User: The target is a DUF86 domain-containing protein from Lactobacillales.

Target sequence: MRSQSLETDIAYLKDMVLYLDKAVAVLDKARRYNLPLDDDMVVDSIAMNLGQVGEQLSLGKLSEEVKQKYSDRINWVQIKGFRNFIYHNYSNLNFKIVEGILKESVPKTKESLYSIIRELEGEL

Starting antibody Fv: VH: QVQLVQSGAEVKKPGASVKVSCKAFGYNFIDSVVHWVRQAPGQGLEWVGYIIVVFNLTNYAQKFQGRVTMTRDTSISTAYMELSRLRSDDTAVYYCARLNQRTTSLDIWGQGTMVTVSS VL: DIQMTQSPSSVSASVGDRVTIACRASESVKNGLNWYQQRPGKAPQLLIYAASKLKSGVPSRFSGSGSGTDFTLTINSLQPEDFATYYCQQDYGDPVTFGGGTKLEIK

Co-folded model of the target and the binder:
């Protein structure tokens, strides 16, 4: 498999962080404006943004070289789960599920992504 | 073939713990949800909880909160349910069941594991 | 939690009869209702999902209907193998909840 540019891989990693931040921001807005947290629009917006995180691992996006290099530092299977689980369980999603993902999985994932991005930027 | 195979029957004393295993065959375990449901002799079905395998995320019925732990080992496609501080009224058949992600129903059930709690 | 109430708790019927089992939810579950059959000594088996859709391989004498709070399982032309306990279960709310069951006795 031919490697792609480092700048391209960094851009996909930054997109993952962007969509994680957008998902958290939906929850923060809903709380700030006292929206019903079980509102389908709130849950669906969070789910859409989480799904986009996993999309960056799709074929032809983040390179296999980066995935292999950092497999000990980040759980790529779990990041794919942000898309695969949500797509497969869309009709069963509720606020408690998406809140659990935001609380238990997102902070660790962001921390790992920032660390990887800093290392790759240092190699430019 | 898609199936769930559970560990064998257990006899326990009050105050002990039990850990039931549920091994999945023939489908993508990592992207799945496993429910646990119990049935006391002569009684109806009682939901215990579920685990979202990829996230290791659990949701327990309030009745079991603090006594139940659901885990999994993705390398051997196995889910576990551990129930602690057993009482005689925990005597039941414990089932694992797969959530079918298209239909949102429990479409594949394990054979059940009888747990008997007696002095 | 969404409470699911089944009625009757038991029913006695003859082979060839039509049997109707009711399930009522304490609040709307839309079409998020499943029906399970449990034969004596066996694990439950899915019969119907999404209120009215038959699982593959389930005989056409079984049917489900309803939406919102009121649901019905109907068995047309009852067969001896239909002797079992039937459970409804909602999957719309969190947590999922089961009805108390309806025991169907032949005769």
């Amino acid at each position: 498999m031919r490697s792609q540019s480092l700048e391209t891989d960094i851009a996909y990693l930054k997109d993952m962080v962007l969509y994680l931040d957008k998902a958290v921001a939906v929850l923060d807005k809903a709380r700030r404006y006292n929206l019903p947290l079980d509102d389908d629009m709130v849950v669906d917006s969070i789910a859409m943004n989480l799904g986009q995180v996993g999309e960056q691992l799709s074929l032809g996006k983040l390179s296999e070289e980066v995935k292999q290099k950092y497999s000990d530092r980040i759980n790529w299977v779990q990041i794919k789960g942000f898309r695969n689980f949500i797509y497969h369980n869309y009709s069963n999603l509720n606020f408690k599920i998406v809140e659990g993902i935001l609380k238990e999985s997102v902070p660790k994932t962001k921390e790992s992504l920032y660390s990887i991005i800093r290392e790759l930027e240092g190699e430019l | 073939q898609v199936q769930l195979v559970q560990s064998g029957a257990e006899v326990k004393k009050p105050g002990a713990s039990v850990k039931v295993s549920c091994k999945a065959f023939g489908y993508n375990f990592i992207d799945s949800v496993v429910h646990w449901v119990r049935q006391a002799p002569g009684q109806g079905l009682e939901w215990v909880g579920y685990i979202i395998v990829v996230f290791n995320l659990t949701n327990y019925a309030q009745k079991f909160q603090g006594r139940v732990t659901m885990t999994r080992d993705t390398s051997i496609s196995t889910a576990y349910m551990e129930l602690s501080r057993l009482r005689s009224d925990d005597t039941a058949v414990y089932y694992c069941a797969r959530l079918n992600q298209r239909t949102t129903s429990l479409d594949i059930w394990g054979q059940g594991t009888m747990v008997t709690v007696s002095s | 939690d969404i409470q699911m109430t089944q009625s009757p708790s038991s029913v006695s019927a003859s082979v060839g009869d039509r049997v109707t089992i009711a399930c009522r939810a304490s609040e709307s579950v839309k079409n998020g209702l499943n029906w399970y059959q449990q034969r004596p000594g066996k694990a439950p088996q899915l019969l119907i999902y999404a209120a009215s859709k038959l699982k593959s391989g389930v005989p056409s004498r079984f049917s489900g209907s309803g939406s919102g709070t009121d649901f019905t399982l109907t068995i047309n032309s009852l067969q001896p193998e239909d002797f079992a306990t039937y459970y409804c279960q909602q999957d719309y709310g969190d947590p999922v909840t089961f009805g108390g069951g309806t025991k169907l006795e032949i005769k």

Advisor: All structures and outcomes here are computed predictions, untested by experiment.

User: I number each chain sequentially, with H: for heavy, L: for light and no prefix for the target. H:Q101 rests against H88 and N89, and H:T104 against N92. Does H:Q101N with H:T104N improve or worsen binding?

Advisor: It greatly improves predicted binding, making this the incumbent, the design to build on. H:N101 keeps H88, and H:N104 hydrogen-bonds to N92. L:D94 gains a hydrogen bond to N94 and a salt bridge to K96, which loses its bond to H:N59. The richer polar network may explain the gain.

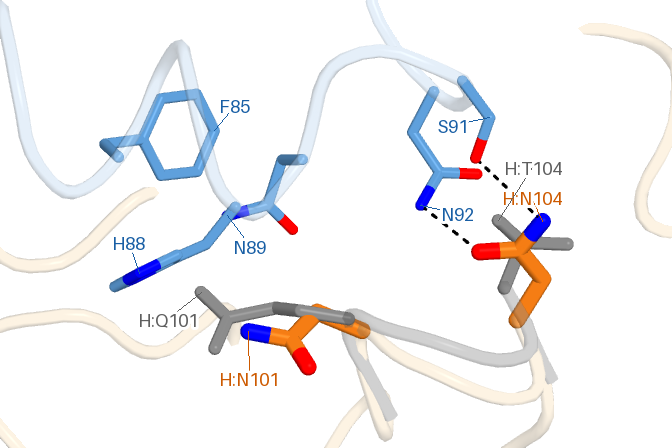
H:Q101N and H:T104N near H88, N89 and N92, with old side chains gray, new ones orange and target residues blue. Each close-up shows one of several predicted models, with close polar atoms joined by dashes; the text goes by what most predictions agree on, which may be fewer bonds.

User: Would H:N101Q with L:D94N, changing those partners of H88, N94 and K96, tighten or loosen the grip?

Advisor: Loosen it sharply, in the prediction. No reliable pose emerges, so losing the K96 salt bridge is only a possible cause.

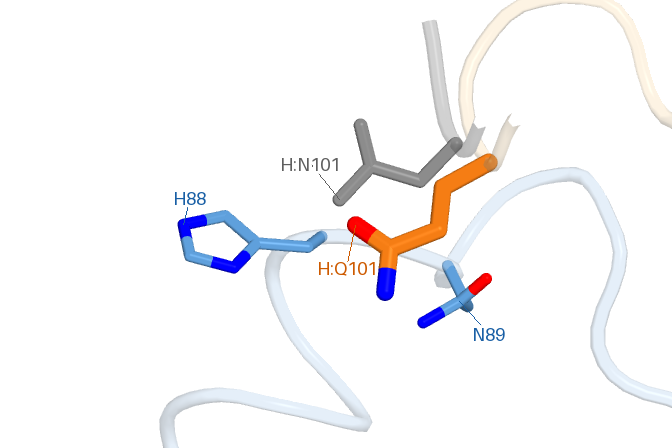
H:N101Q beside H88 and N89.

User: I'm worried H:N101Q with L:G32L might wreck binding. H:N101 touches H88, while L:G32 has no stable partner. Should I be?

Advisor: No, predicted binding is about the same, and the incumbent stays. H:Q101 meets F85 and N89, and L:K30 pairs with D38, perhaps offsetting lost hydrogen bonds to N92 and N94.

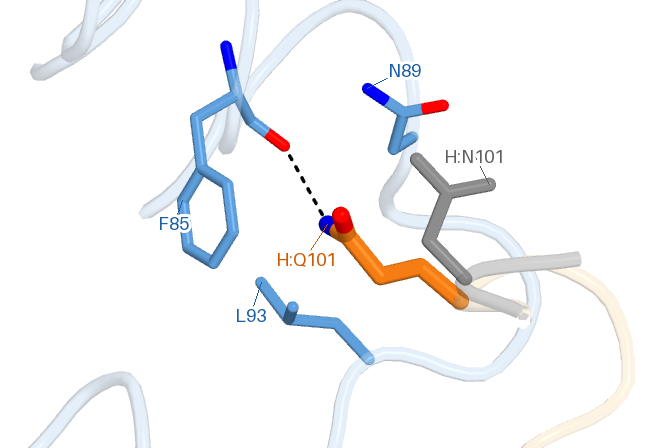
H:N101Q near F85 and N89, with the old binder overlaid on the new pose.

User: H:I52 lies against F85 and I97. Does H:I52V, alongside L:G32L and L:D94N, improve or worsen binding?

Advisor: It improves computed binding, and all three carry forward. H:V52 keeps only F85, L:L32 finds no partner, and L:N94 touches K96 but loses both polar links. New hydrogen bonds, H:D31 to H88 and H:N101 to N89, may compensate.

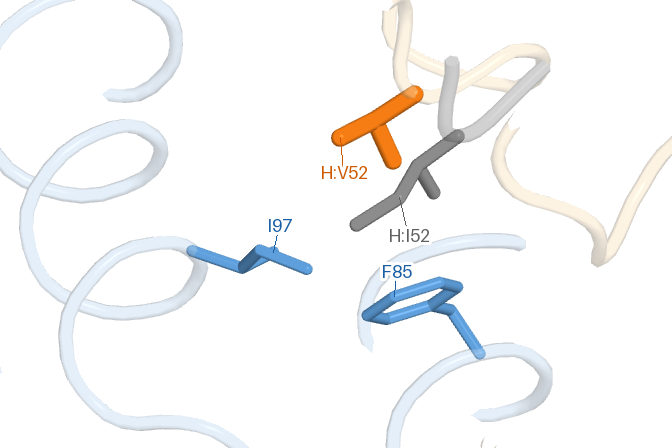
H:I52V beside F85 and I97.

User: H:Y50 touches I97, and H:V54 covers V77, G81 and F85. Would H:Y50S with H:V54L tighten or loosen the grip?

Advisor: Loosen it greatly, as modelled. H:L54 trades V77 for Q78, while H:S50 loses contact, probably being too short to cover the hydrophobic I97.

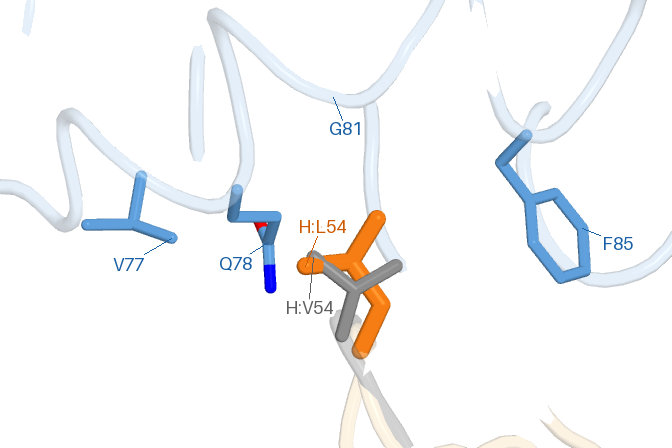
H:V54L among V77, Q78, G81 and F85.

User: H:L99 grazes I97, and H:R102 makes a backbone hydrogen bond to N92. Should I worry about H:L99I with H:R102Y?

Advisor: Yes, binding is predicted to worsen greatly. H:I99 loses its faint contact, while H:Y102 keeps the bond and adds S91. These contacts don't explain so large a drop.

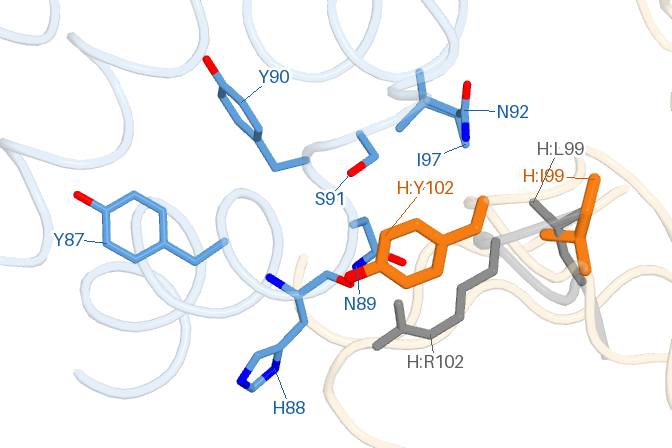
H:R102Y and H:L99I near S91, N92 and I97.

User: L:K30 forms a salt bridge with D38. Does L:K30R, with H:L99Y beside I97, improve or worsen binding?

Advisor: It improves predicted binding, giving a new incumbent. L:R30 keeps the bridge, and H:Y99 skims N94 and I97. H:N101 loses its N89 bond, but added packing, H:Y50 on K96 and L:Y92 on D38, may outweigh that.

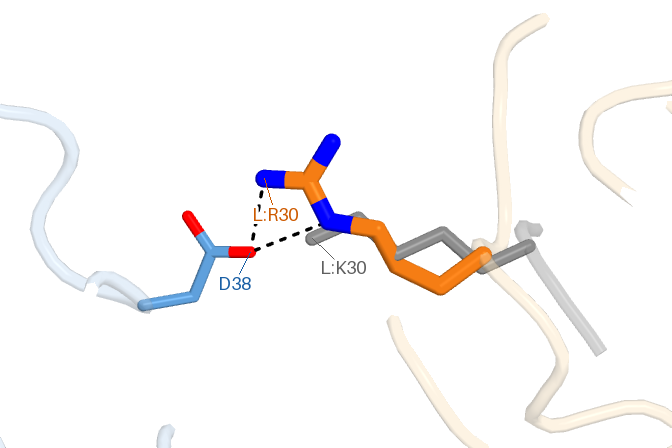
L:K30R beside D38.

User: H:Y50 now covers K96 and I97, while L:D91 hydrogen-bonds to N94 and K96 and pairs with the latter's charge. Would H:Y50W with L:D91N tighten or loosen the grip?

Advisor: The modelled grip is far looser. H:W50 keeps both neighbors, but L:N91 merely brushes N94, suggesting that the aspartate's bonds are lost without adequate replacement.

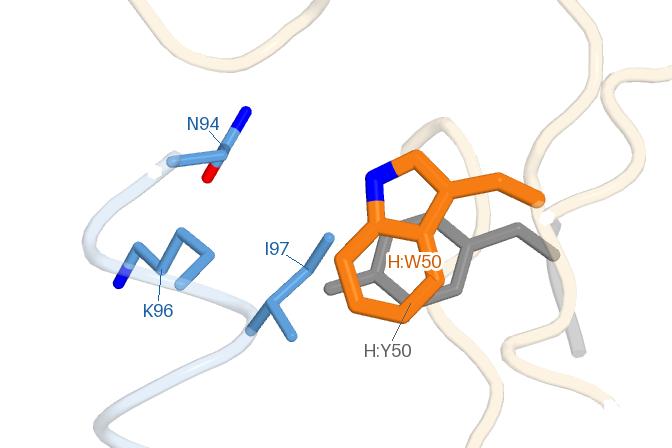
H:Y50W near N94, K96 and I97.

User: H:I30 lightly touches V77, as H:Y99 does N94 and I97, and L:G93 does K96. Should I fear combining H:I30V, H:Y99K and L:G93K?

Advisor: No, they seem to leave predicted binding alone, so the incumbent stands. H:V30 and L:K93 remain marginal. H:K99 leans on I97 but nears the positive K96, so packing and repulsion may cancel.

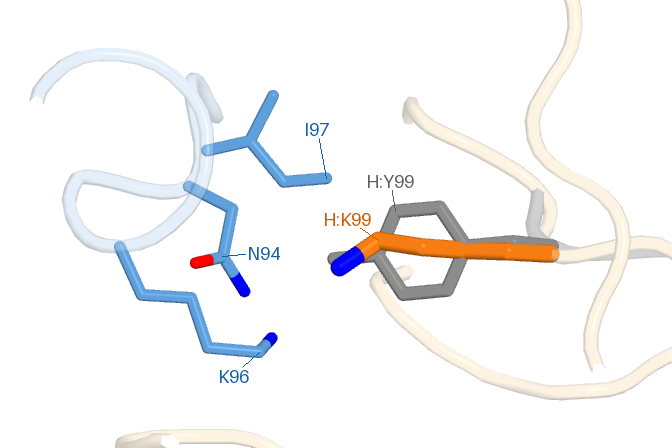
H:Y99K near N94, K96 and I97.

User: H:L57 spans G100, I101 and E104, and L:Y92 hydrogen-bonds to D38. Do H:L57P and L:Y92F, plus H:Y50R over K96 and I97, improve or worsen binding?

Advisor: They worsen predicted binding severely, leaving no trustworthy pose. Proline may distort the loop, phenylalanine lacks the bonding hydroxyl, and arginine could repel K96, but this round can't separate them.

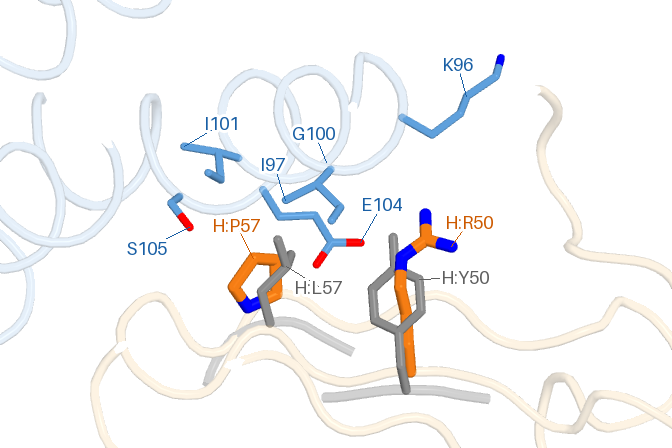
H:L57P and H:Y50R near K96, I97, G100, I101 and E104.

User: H:F55 nestles among G81, F82, F85 and I101. Would H:F55T, with L:D91T at N94 and K96, tighten or loosen the grip?

Advisor: Loosen it drastically, with no dependable pose predicted. Threonine probably neither fills the hydrophobic patch nor replaces the aspartate's interactions.

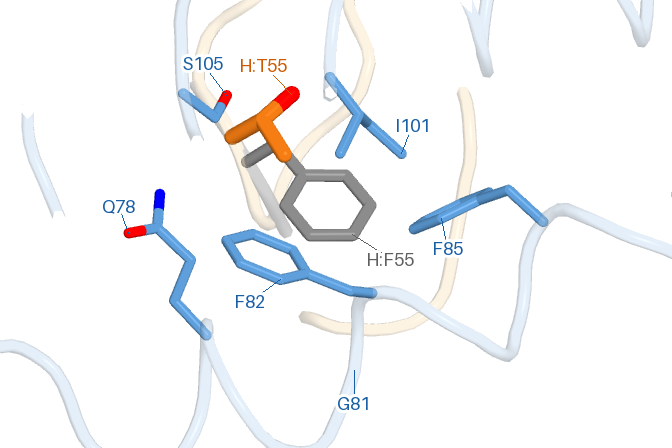
H:F55T among G81, F82, F85 and I101.

User: I'm worried about H:Y99P with L:Y92L, which remove one ring skimming N94 and I97 and another bonded to D38. Should I be?

Advisor: Yes, binding is expected to worsen. H:P99 has no lasting contact, and L:L92 only grazes D38 and K96. Losing the D38 hydrogen bond, and L:D91's backbone bond to N94, plausibly contributes.

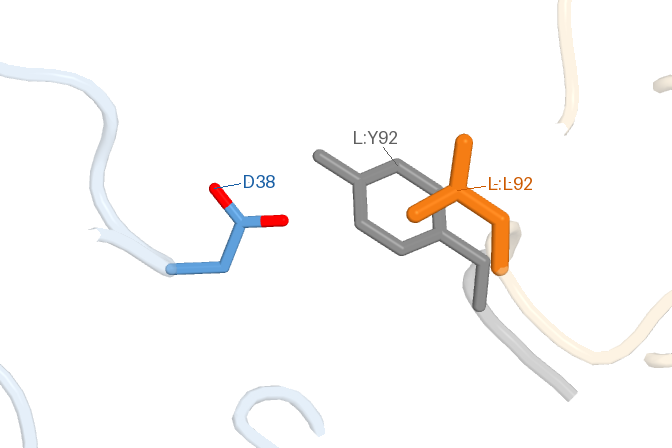
L:Y92L beside D38.

User: H:N104 hydrogen-bonds to the N92 backbone. Does H:N104Q, with H:Y50E at K96 and I97, improve or worsen binding?

Advisor: It makes computed binding much worse. H:Q104 touches N92 without that bond, and H:E50 finds no stable partner, even in K96. The missing ring and bond may both matter.

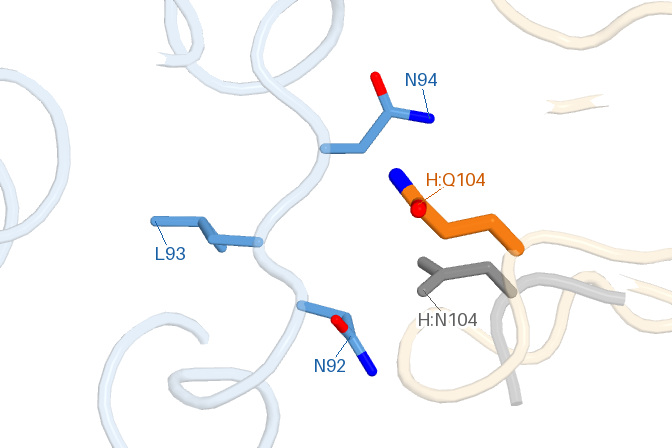
H:N104Q near N92, L93 and N94.

User: H:V54 sits on V77 and G81. Would H:V54L, with L:D91L replacing the acid bonded to N94 and K96, tighten or loosen the grip?

Advisor: Loosen it greatly, in a prediction that yields no convincing pose. Leucine may crowd the helix at G81, and it cannot make the aspartate's side-chain bonds.

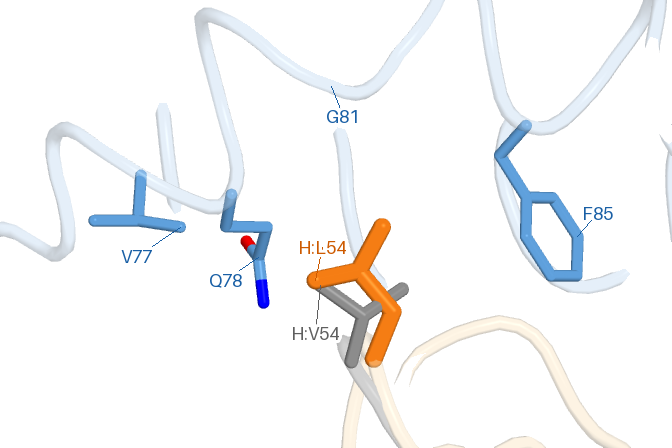
H:V54L near V77, Q78, G81 and F85.

User: Should I worry about H:I30Y, at the light V77 contact, with L:D91W at those same N94 and K96 bonds?

Advisor: No, predicted binding holds about level, and the incumbent remains. H:Y30 settles against V77. L:W91 loses K96 but keeps a backbone bond to N94 and lies against N94 and I97. New packing may make up for the salt bridge.

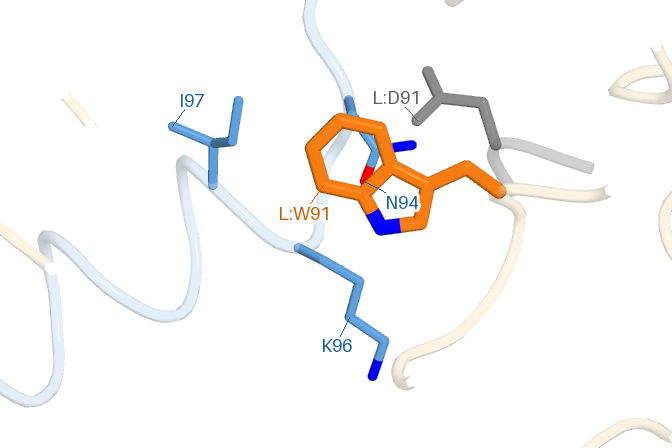
L:D91W near N94, K96 and I97.

User: H:N56 has no regular partner, and H:N101 touches F85 and N89. Does H:N56D with H:N101Q improve or worsen binding?

Advisor: It improves modelled binding, and both edits are kept. H:Q101 retains those neighbors, H:D56 brushes Q78, and H:V54 gains a backbone hydrogen bond to Q78. The loop may sit better, though neither edit earns sole credit.

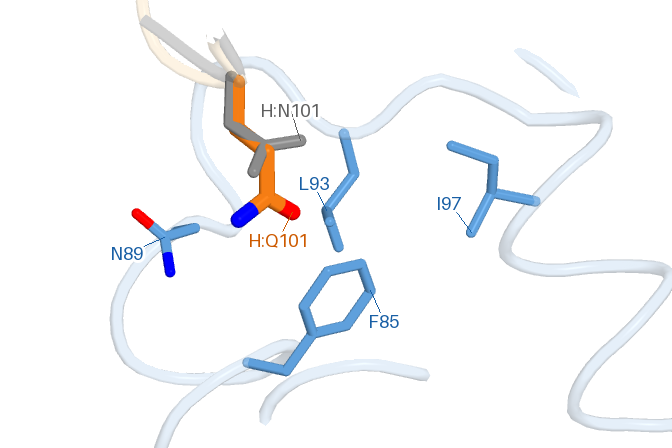
H:N101Q near F85, N89, L93 and I97.

User: Which design is best overall, and what does this target want?

Advisor: The incumbent from that round, predicted to bind far better than the start: VH: QVQLVQSGAEVKKPGASVKVSCKAFGYNFIDSVVHWVRQAPGQGLEWVGYIVVVFDLTNYAQKFQGRVTMTRDTSISTAYMELSRLRSDDTAVYYCARYNQRTNSLDIWGQGTMVTVSS VL: DIQMTQSPSSVSASVGDRVTIACRASESVRNLLNWYQQRPGKAPQLLIYAASKLKSGVPSRFSGSGSGTDFTLTINSLQPEDFATYYCQQDYGNPVTFGGGTKLEIK

It carries H:I52V, H:N56D, H:L99Y, H:T104N, L:K30R, L:G32L and L:D94N, with H:Q101 restored.

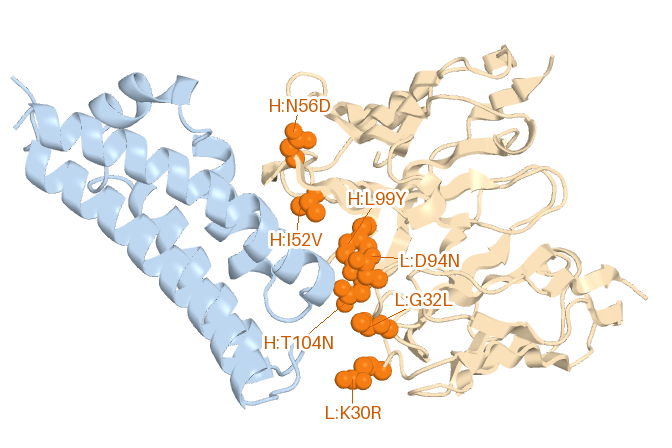
The final complex, with the target pale blue, the binder pale orange and side chains that differ from the start as orange spheres.

The predictions favor hydrophobic cover for the target's helices: aromatic H:F55 among G81, F82, F85 and I101, compact H:V33, H:V52 and H:V54 around F85, H:L57 by I101, and H:Y50 over K96 and I97.

Around that patch they favor polar partners: H:N104 for the N92 backbone, positive L:R30 and L:Y92 for D38, and acidic L:D91 for N94 and K96, although tryptophan there is tolerated alongside H:I30Y.

They argue against replacing H:Y50, enlarging H:V54, shrinking H:F55, putting proline at H:57 or H:99, or putting asparagine, threonine or leucine at L:91. Each warning rests on combined edits, so the blame on any one is an inference.